The target is 3-deoxy-D-manno-octulosonic acid kinase from Gammaproteobacteria.

Target sequence: MAELSQANQYVYFDELLLSENPLQSFDPKFWQVQDKVIGQAHGRGVSWFVRGEQLEMVLRHYYRGGLFGRVIRDQYWYTGNEATRSVAEFMLLRHLHQAGVPVPRPVAAHVVRHGCFYQADILVERIAEARDLVAILQEKTLSDTAWQQVGRAIKKMHCAGVCHTDLNAHNILLDNQNKVWLIDFDKCSIRSNGPWTQMNLSRLQRSLRKEVQRAQILWHEDDWSTLLQGYRE

Starting nanobody, numbered sequentially along the chain: EVQLVESGGGLVQAGGSLRLFCAASGFTFSGYDMAWLRQAPGKRREWVALISSGGTTGYAKSVKDRFTISRDNAKNTVSLQMNSLKPEDTAIYFCAKNGPGPYGLYASWGQGTQVTVSS

Predicted complex (target, then binder):
Amino acid sequence: MAELSQANQYVYFDELLLSENPLQSFDPKFWQVQDKVIGQAHGRGVSWFVRGEQLEMVLRHYYRGGLFGRVIRDQYWYTGNEATRSVAEFMLLRHLHQAGVPVPRPVAAHVVRHGCFYQADILVERIAEARDLVAILQEKTLSDTAWQQVGRAIKKMHCAGVCHTDLNAHNILLDNQNKVWLIDFDKCSIRSNGPWTQMNLSRLQRSLRKEVQRAQILWHEDDWSTLLQGYRE
Amino acid sequence: EVQLVESGGGLVQAGGSLRLFCAASGFTFSGYDMAWLRQAPGKRREWVALISSGGTTGYAKSVKDRFTISRDNAKNTVSLQMNSLKPEDTAIYFCAKNGPGPYGLYASWGQGTQVTVSS
Repeated sequence: MAELSQANQYVYFDELLLSENPLQSFDPKFWQVQDKVIGQAHGRGVSWFVRGEQLEMVLRHYYRGGLFGRVIRDQYWYTGNEATRSVAEFMLLRHLHQAGVPVPRPVAAHVVRHGCFYQADILVERIAEARDLVAILQEKTLSDTAWQQVGRAIKKMHCAGVCHTDLNAHNILLDNQNKVWLIDFDKCSIRSNGPWTQMNLSRLQRSLRKEVQRAQILWHEDDWSTLLQGYRE
Repeated sequence: EVQLVESGGGLVQAGGSLRLFCAASGFTFSGYDMAWLRQAPGKRREWVALISSGGTTGYAKSVKDRFTISRDNAKNTVSLQMNSLKPEDTAIYFCAKNGPGPYGLYASWGQGTQVTVSS
């Protein structure tokens, strides 16, 4: 791991994964002029998918949600680099990865200060040839083995002390080798003991039920029992 | 079931134009980002253009200012107007649908339509 501070910028990065210039890697134009953009996805802002020398990555900028996002779209109160959205997510992904949880590897976290406020970006590993559960279940059912693997992945995350505050069917991917991946750990943290594991599982179950109606996914309550078999192993 | 069907490909001389179409079904079309990809023989599949659910567009450097992506939410179609075509634009062109969120790149795509640009 390495870090770099220059002017109002701070970068924390894995030098084995990011061989590109850390100060330039968070500018989409850097990737565009080299013809290394794989694609874009739009939500609150643009996610850039880029081809680095070592791996493919997702470049994300942190945007505020709710009513605050309508006034201050992407600036946050600064209380130190480690408390920033990007560095916090980087460290959590590293913790999860080291604990054997199937998560994208964190590549780099970027903080740009503006007085008492900051903007942030992150580079994380792109999981190639992977689709979220909703996209898959709109086309086919999953095997019992695949559901059990989802349960095992969530168990590993809970054993690492992490509650995924937005655990839902869109935040679980399967790749073309049927490996399960958990994604999108923004605002998640290590939590102390409590009944949060069951509430976290219930959140996912509700998400799956909602997607039956909304997205016409091929999911049944028997699949939930199979997931729990994997979780409880 | 999500279906994406491309059309409008063909043979065209360098400097010419083509318009590709993608008919989409099996999902709420207006809620998703749509993209065009292409794959030349012996090359990896590459991004050409994106149009967000809100109509914001993005283009690969190699096609910017020559290609225009558009969508018609009433007809569930995505179009790609390709002008000033070059031999290096020869490829199979694929229509793709993103999934939701920052990791949902190219959740589904069609079988493609061939574009051949002769010198």

All structures and binding effects here are computed predictions that experiments would have to confirm.

## Round 1

In the binder's CDR3, Y103 lies against target V58, R60, V124, I183 and D184 and hydrogen-bonds to R60, while L105 contacts target G39, Q40 and F49. What do Y103I and L105W do together?

Result: Predicted binding is much weaker, with no reliable pose, so the start remains the working design. Isoleucine lacks tyrosine's ring and hydroxyl, and tryptophan may be too bulky; either could be responsible.

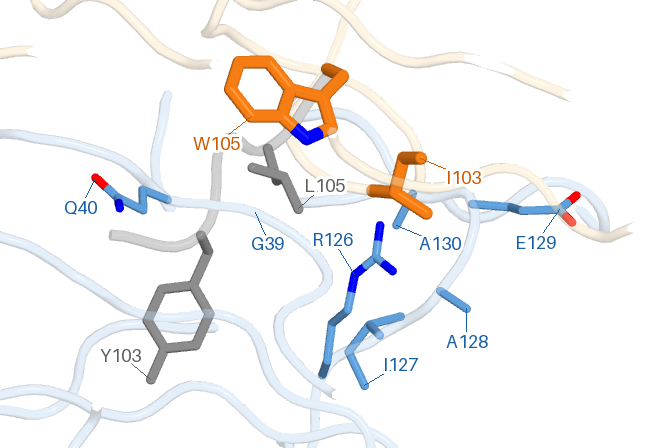
Y103I and L105W overlaid on the earlier pose, with old side chains gray, new ones orange, and target residues including G39, Q40 and R126 blue. These views use one predicted model apiece and draw its polar contacts as dashes; a bond that most other predictions lack is treated as absent in the text.

## Round 2

T56 in CDR2 rests on target H42, and P100 in CDR3 on target H170. How does the binder fare with T56Y and P100T?

Result: Predicted affinity increases, and this becomes the working design. Y56 reaches target V46 as well as H42. T100 hydrogen-bonds to target H170 and, through its backbone, D132. Binder Y32 and S108 gain hydrogen bonds to target Q138 and E139, respectively. Either mutation could supply the benefit.

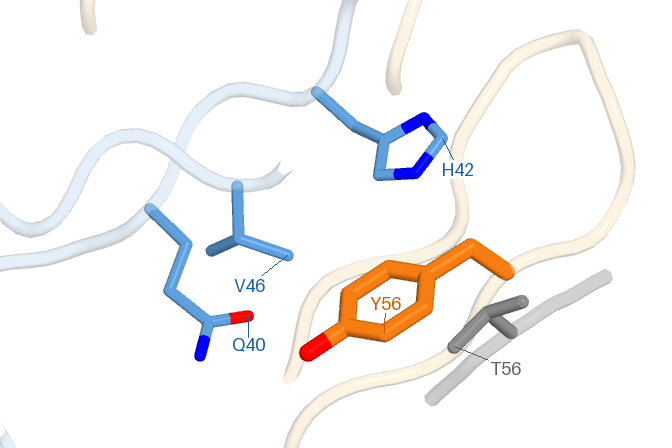
T56Y beside target Q40, H42 and V46.

## Round 3

D33 in CDR1 hydrogen-bonds to the backbone of target H42, while A107 in CDR3 grazes target R131 and A135. What follows from D33N and A107D?

Result: The modelled interaction gets much weaker, and both are dropped. N33 keeps the hydrogen bond. D107 gains a backbone hydrogen bond to target R131 but sits near the negative target D132. Repulsion is a plausible cause, though D33N may contribute.

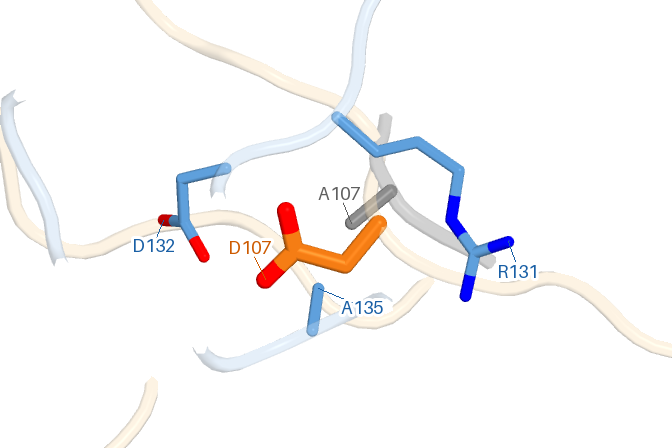
A107D beside target R131, D132 and A135.

## Round 4

F27 in CDR1 only brushes target Q138, and S52 in CDR2 sits against target H42. What happens with F27S and S52Q?

Result: Predicted affinity decreases sharply, and neither is kept. No dependable pose emerges. Glutamine may crowd target H42, or losing the phenylalanine may unsettle CDR1.

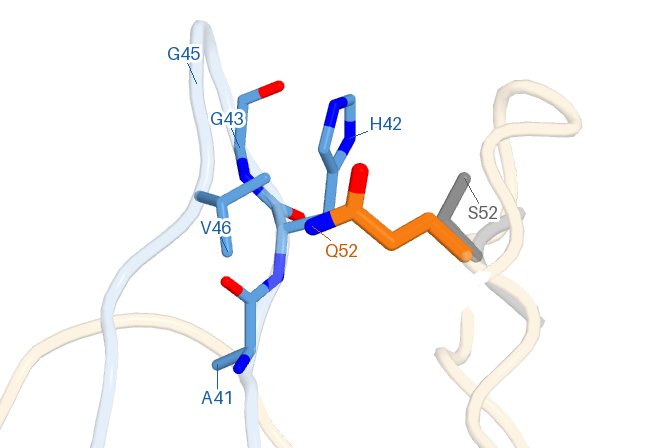
S52Q overlaid on the earlier pose, near target A41, H42 and V46.

## Round 5

K97 in CDR3 makes marginal contact with target Q138. Does K97L matter?

Result: Predicted binding is far weaker, so lysine stays. The binder's placement becomes uncertain, and the slight original contact does not explain why. Lysine may help support the loop's shape.

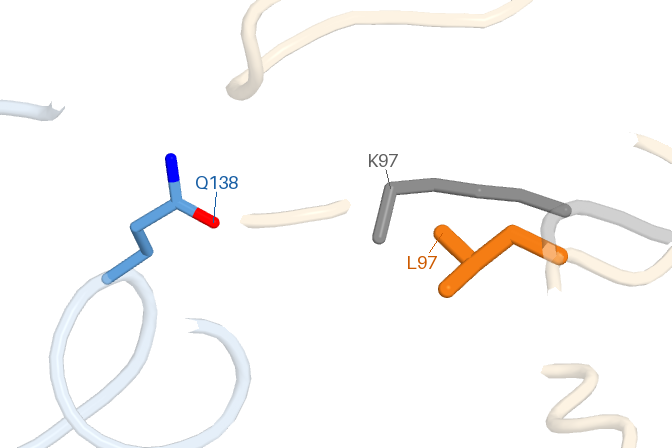
K97L beside target Q138.

## Round 6

G58 in CDR2 skims target Q40, while binder T100 hydrogen-bonds to target D132 and H170. What comes of G58L with T100P?

Result: The modelled interaction gets weaker, leaving the working design unchanged. L58 contacts target Q40 and W48, but binder W47 loses its contact with Q40. P100 still touches target H170 without threonine's hydrogen bonds. Either change may account for the decline.

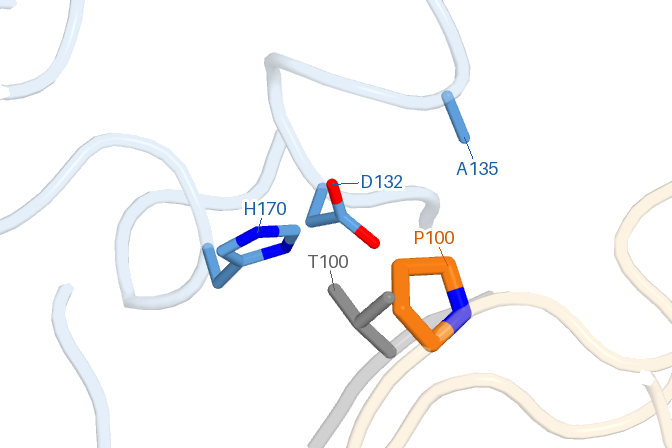
T100P beside target D132, A135 and H170.

## Round 7

Binder Y56 lies against target H42 and V46. What is the effect of the smaller ring in Y56H?

Result: Predicted affinity is essentially unchanged, and Y56 is retained. H56 only grazes target H42, while binder L50 now contacts that residue, perhaps compensating. The tyrosine's packing appears dispensable.

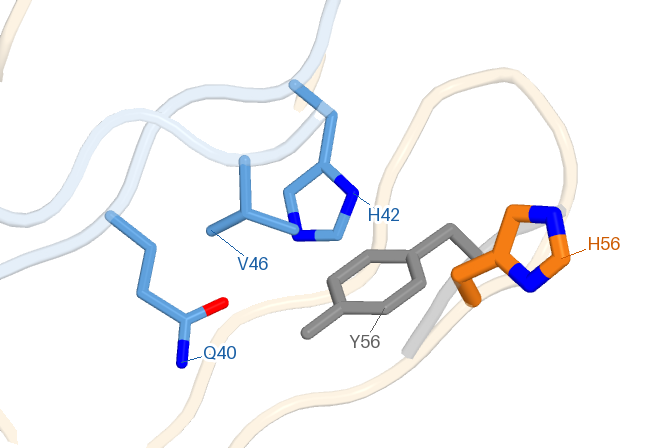
Y56H beside target Q40, H42 and V46.

## Round 8

T28 in CDR1 scarcely reaches target R214, and binder Y56 covers target H42 and V46. How do T28R and Y56P compare?

Result: Predicted binding is much weaker, and both are discarded. R28 and P56 make only glancing contact with target R214 and H42, respectively. Since histidine loses similar packing harmlessly, likelier causes are proline distorting CDR2 or repulsion between the arginines.

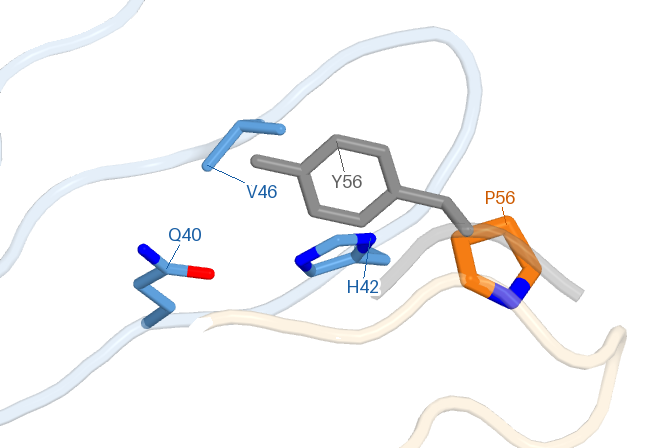
Y56P beside target Q40, H42 and V46.

## Round 9

Binder G58 lightly touches target Q40, and binder L105 rests on target G39 and F49. What do G58N and L105I bring?

Result: Predicted affinity decreases greatly, so neither carries forward. The model finds no convincing pose. Isoleucine branches closer to the backbone and may fit poorly, or position 58 may need glycine's small size.

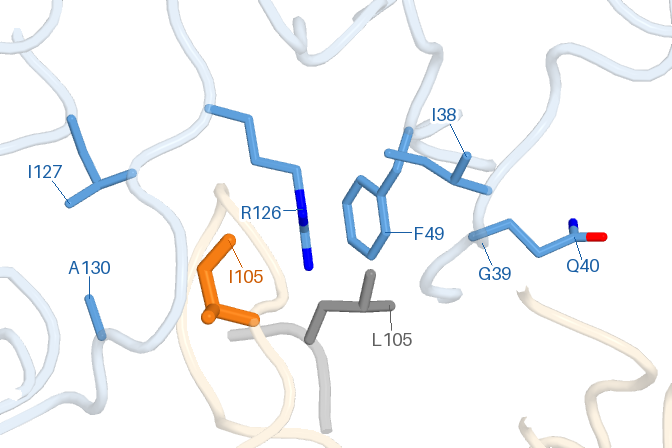
L105I among target residues including G39, Q40 and F49.

## Round 10

G99 in CDR3 just reaches target D132. What happens when G99L adds a side chain?

Result: The modelled interaction gets far weaker, and glycine stays. No trustworthy pose is available, but the loop may need glycine's flexibility or lack room for leucine.

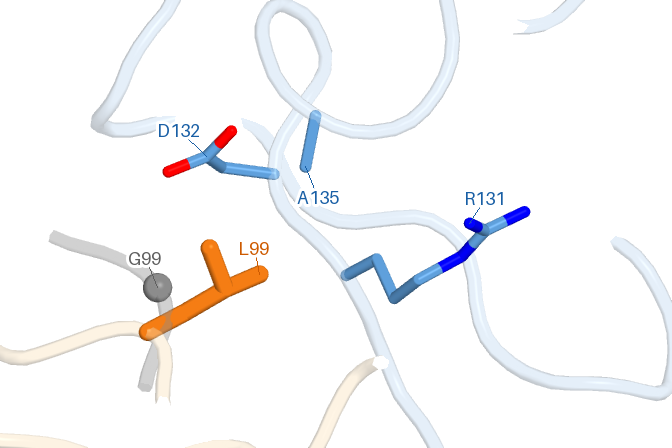
G99L beside target R131, D132 and A135.

## Round 11

P102 in CDR3 sits against target R60. How does P102Y affect the complex?

Result: Predicted binding is much weaker, with no settled pose, and proline is kept. Its rigid ring may position neighbouring binder Y103, a role the larger, more flexible tyrosine might fill poorly.

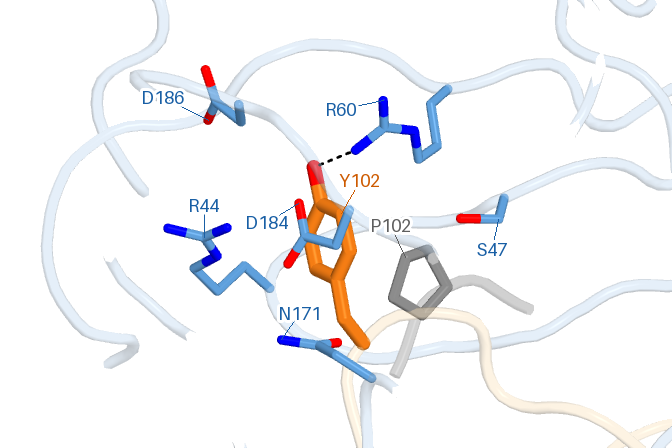
P102Y among target residues including S47, R60 and D184.

## Round 12

Binder L105 contacts target G39 and F49. What does L105Y do on its own?

Result: Predicted affinity decreases steeply, so leucine remains. Y105 instead meets target R126, I127, A130 and L173, hydrogen-bonding to the I127 backbone. Meanwhile, binder N98 and Y106 lose their hydrogen bonds to the backbone of target Q40 and I38. The larger ring probably shifts CDR3 away from that strand.

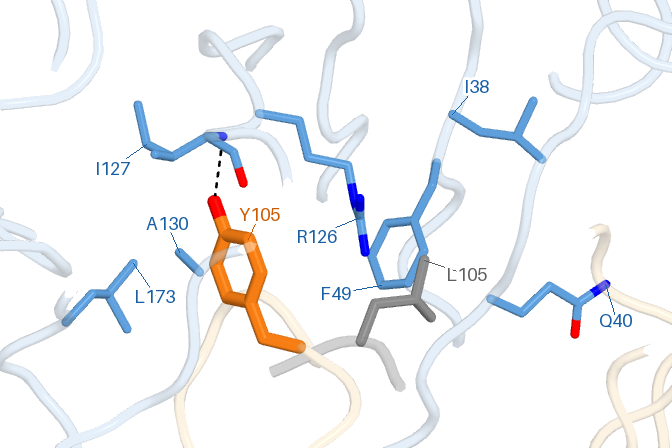
L105Y among target residues including F49, R126, I127 and L173.

## Round 13

Binder T100 touches target H170 and hydrogen-bonds to it and to target D132. What changes with T100K?

Result: The modelled interaction gets stronger, and K100 joins the working design. It keeps the contact with target H170 but loses both hydrogen bonds. At target Q138, binder V2 gains a contact and binder Y32 loses its hydrogen bond. These contacts do not explain the gain, though longer-range attraction to target D132 might.

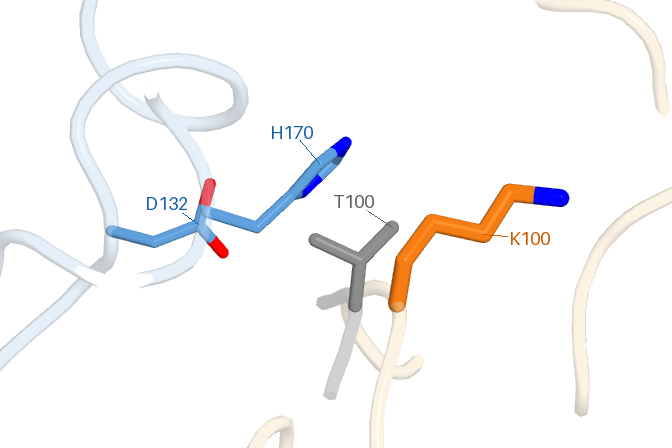
T100K beside target D132 and H170.

## Round 14

S108 in CDR3 hydrogen-bonds to target E139. What is the outcome of S108P?

Result: Predicted binding is far weaker, and serine stays. P108 merely grazes target E139. Despite some new contacts, binder N98 and P102 lose hydrogen bonds to target Q40 and S47, and binder Y103 loses its packing against target R60. Proline probably reshapes the loop.

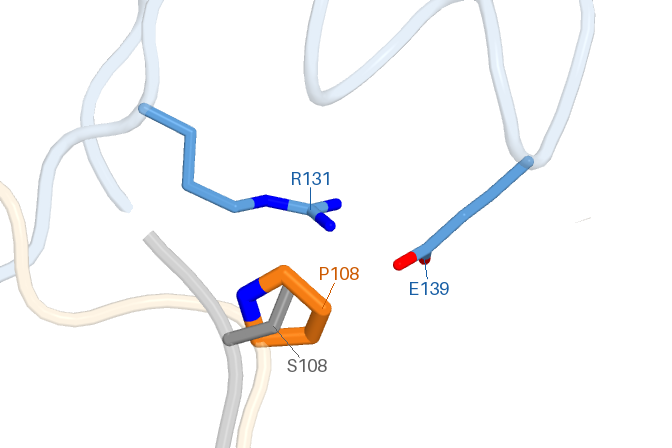
S108P beside target R131 and E139.

## What does this target want from a binder?

The best design carries T56Y and P100K relative to the start. Its predicted binding is much stronger, and its interface is modelled with confidence.

Final sequence: EVQLVESGGGLVQAGGSLRLFCAASGFTFSGYDMAWLRQAPGKRREWVALISSGGYTGYAKSVKDRFTISRDNAKNTVSLQMNSLKPEDTAIYFCAKNGKGPYGLYASWGQGTQVTVSS

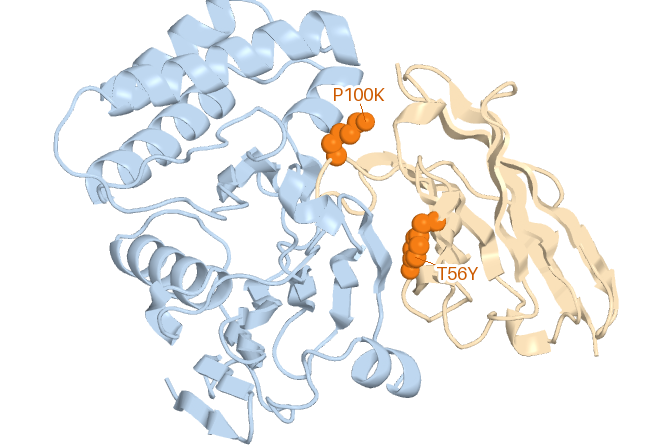
The final complex, with the target pale blue, the binder pale orange, and side chains differing from the start as orange spheres.

The predictions favor an interface built around CDR3. Binder Y103 spreads an aromatic ring across the target patch around V58, R60 and I183, with P102 beside it. Leucine suits binder position 105, against target G39 and F49, while binder N98 and Y106 hydrogen-bond to the backbone of target Q40 and I38. Lysine is the best residue tried at binder position 100, and polar K97 and S108 engage target Q138 and E139.

Outside CDR3, binder W47 covers target V37 through Q40, and binder D33, S52 and Y56 surround target H42. Histidine serves about as well as tyrosine at position 56.

The predictions disfavor leucine at binder positions 97 and 99, tyrosine at 102 and 105, and proline at 108. Paired mutations also suggest, less certainly, avoiding proline at 56, loss of the ring at 103, and negative charge near target D132.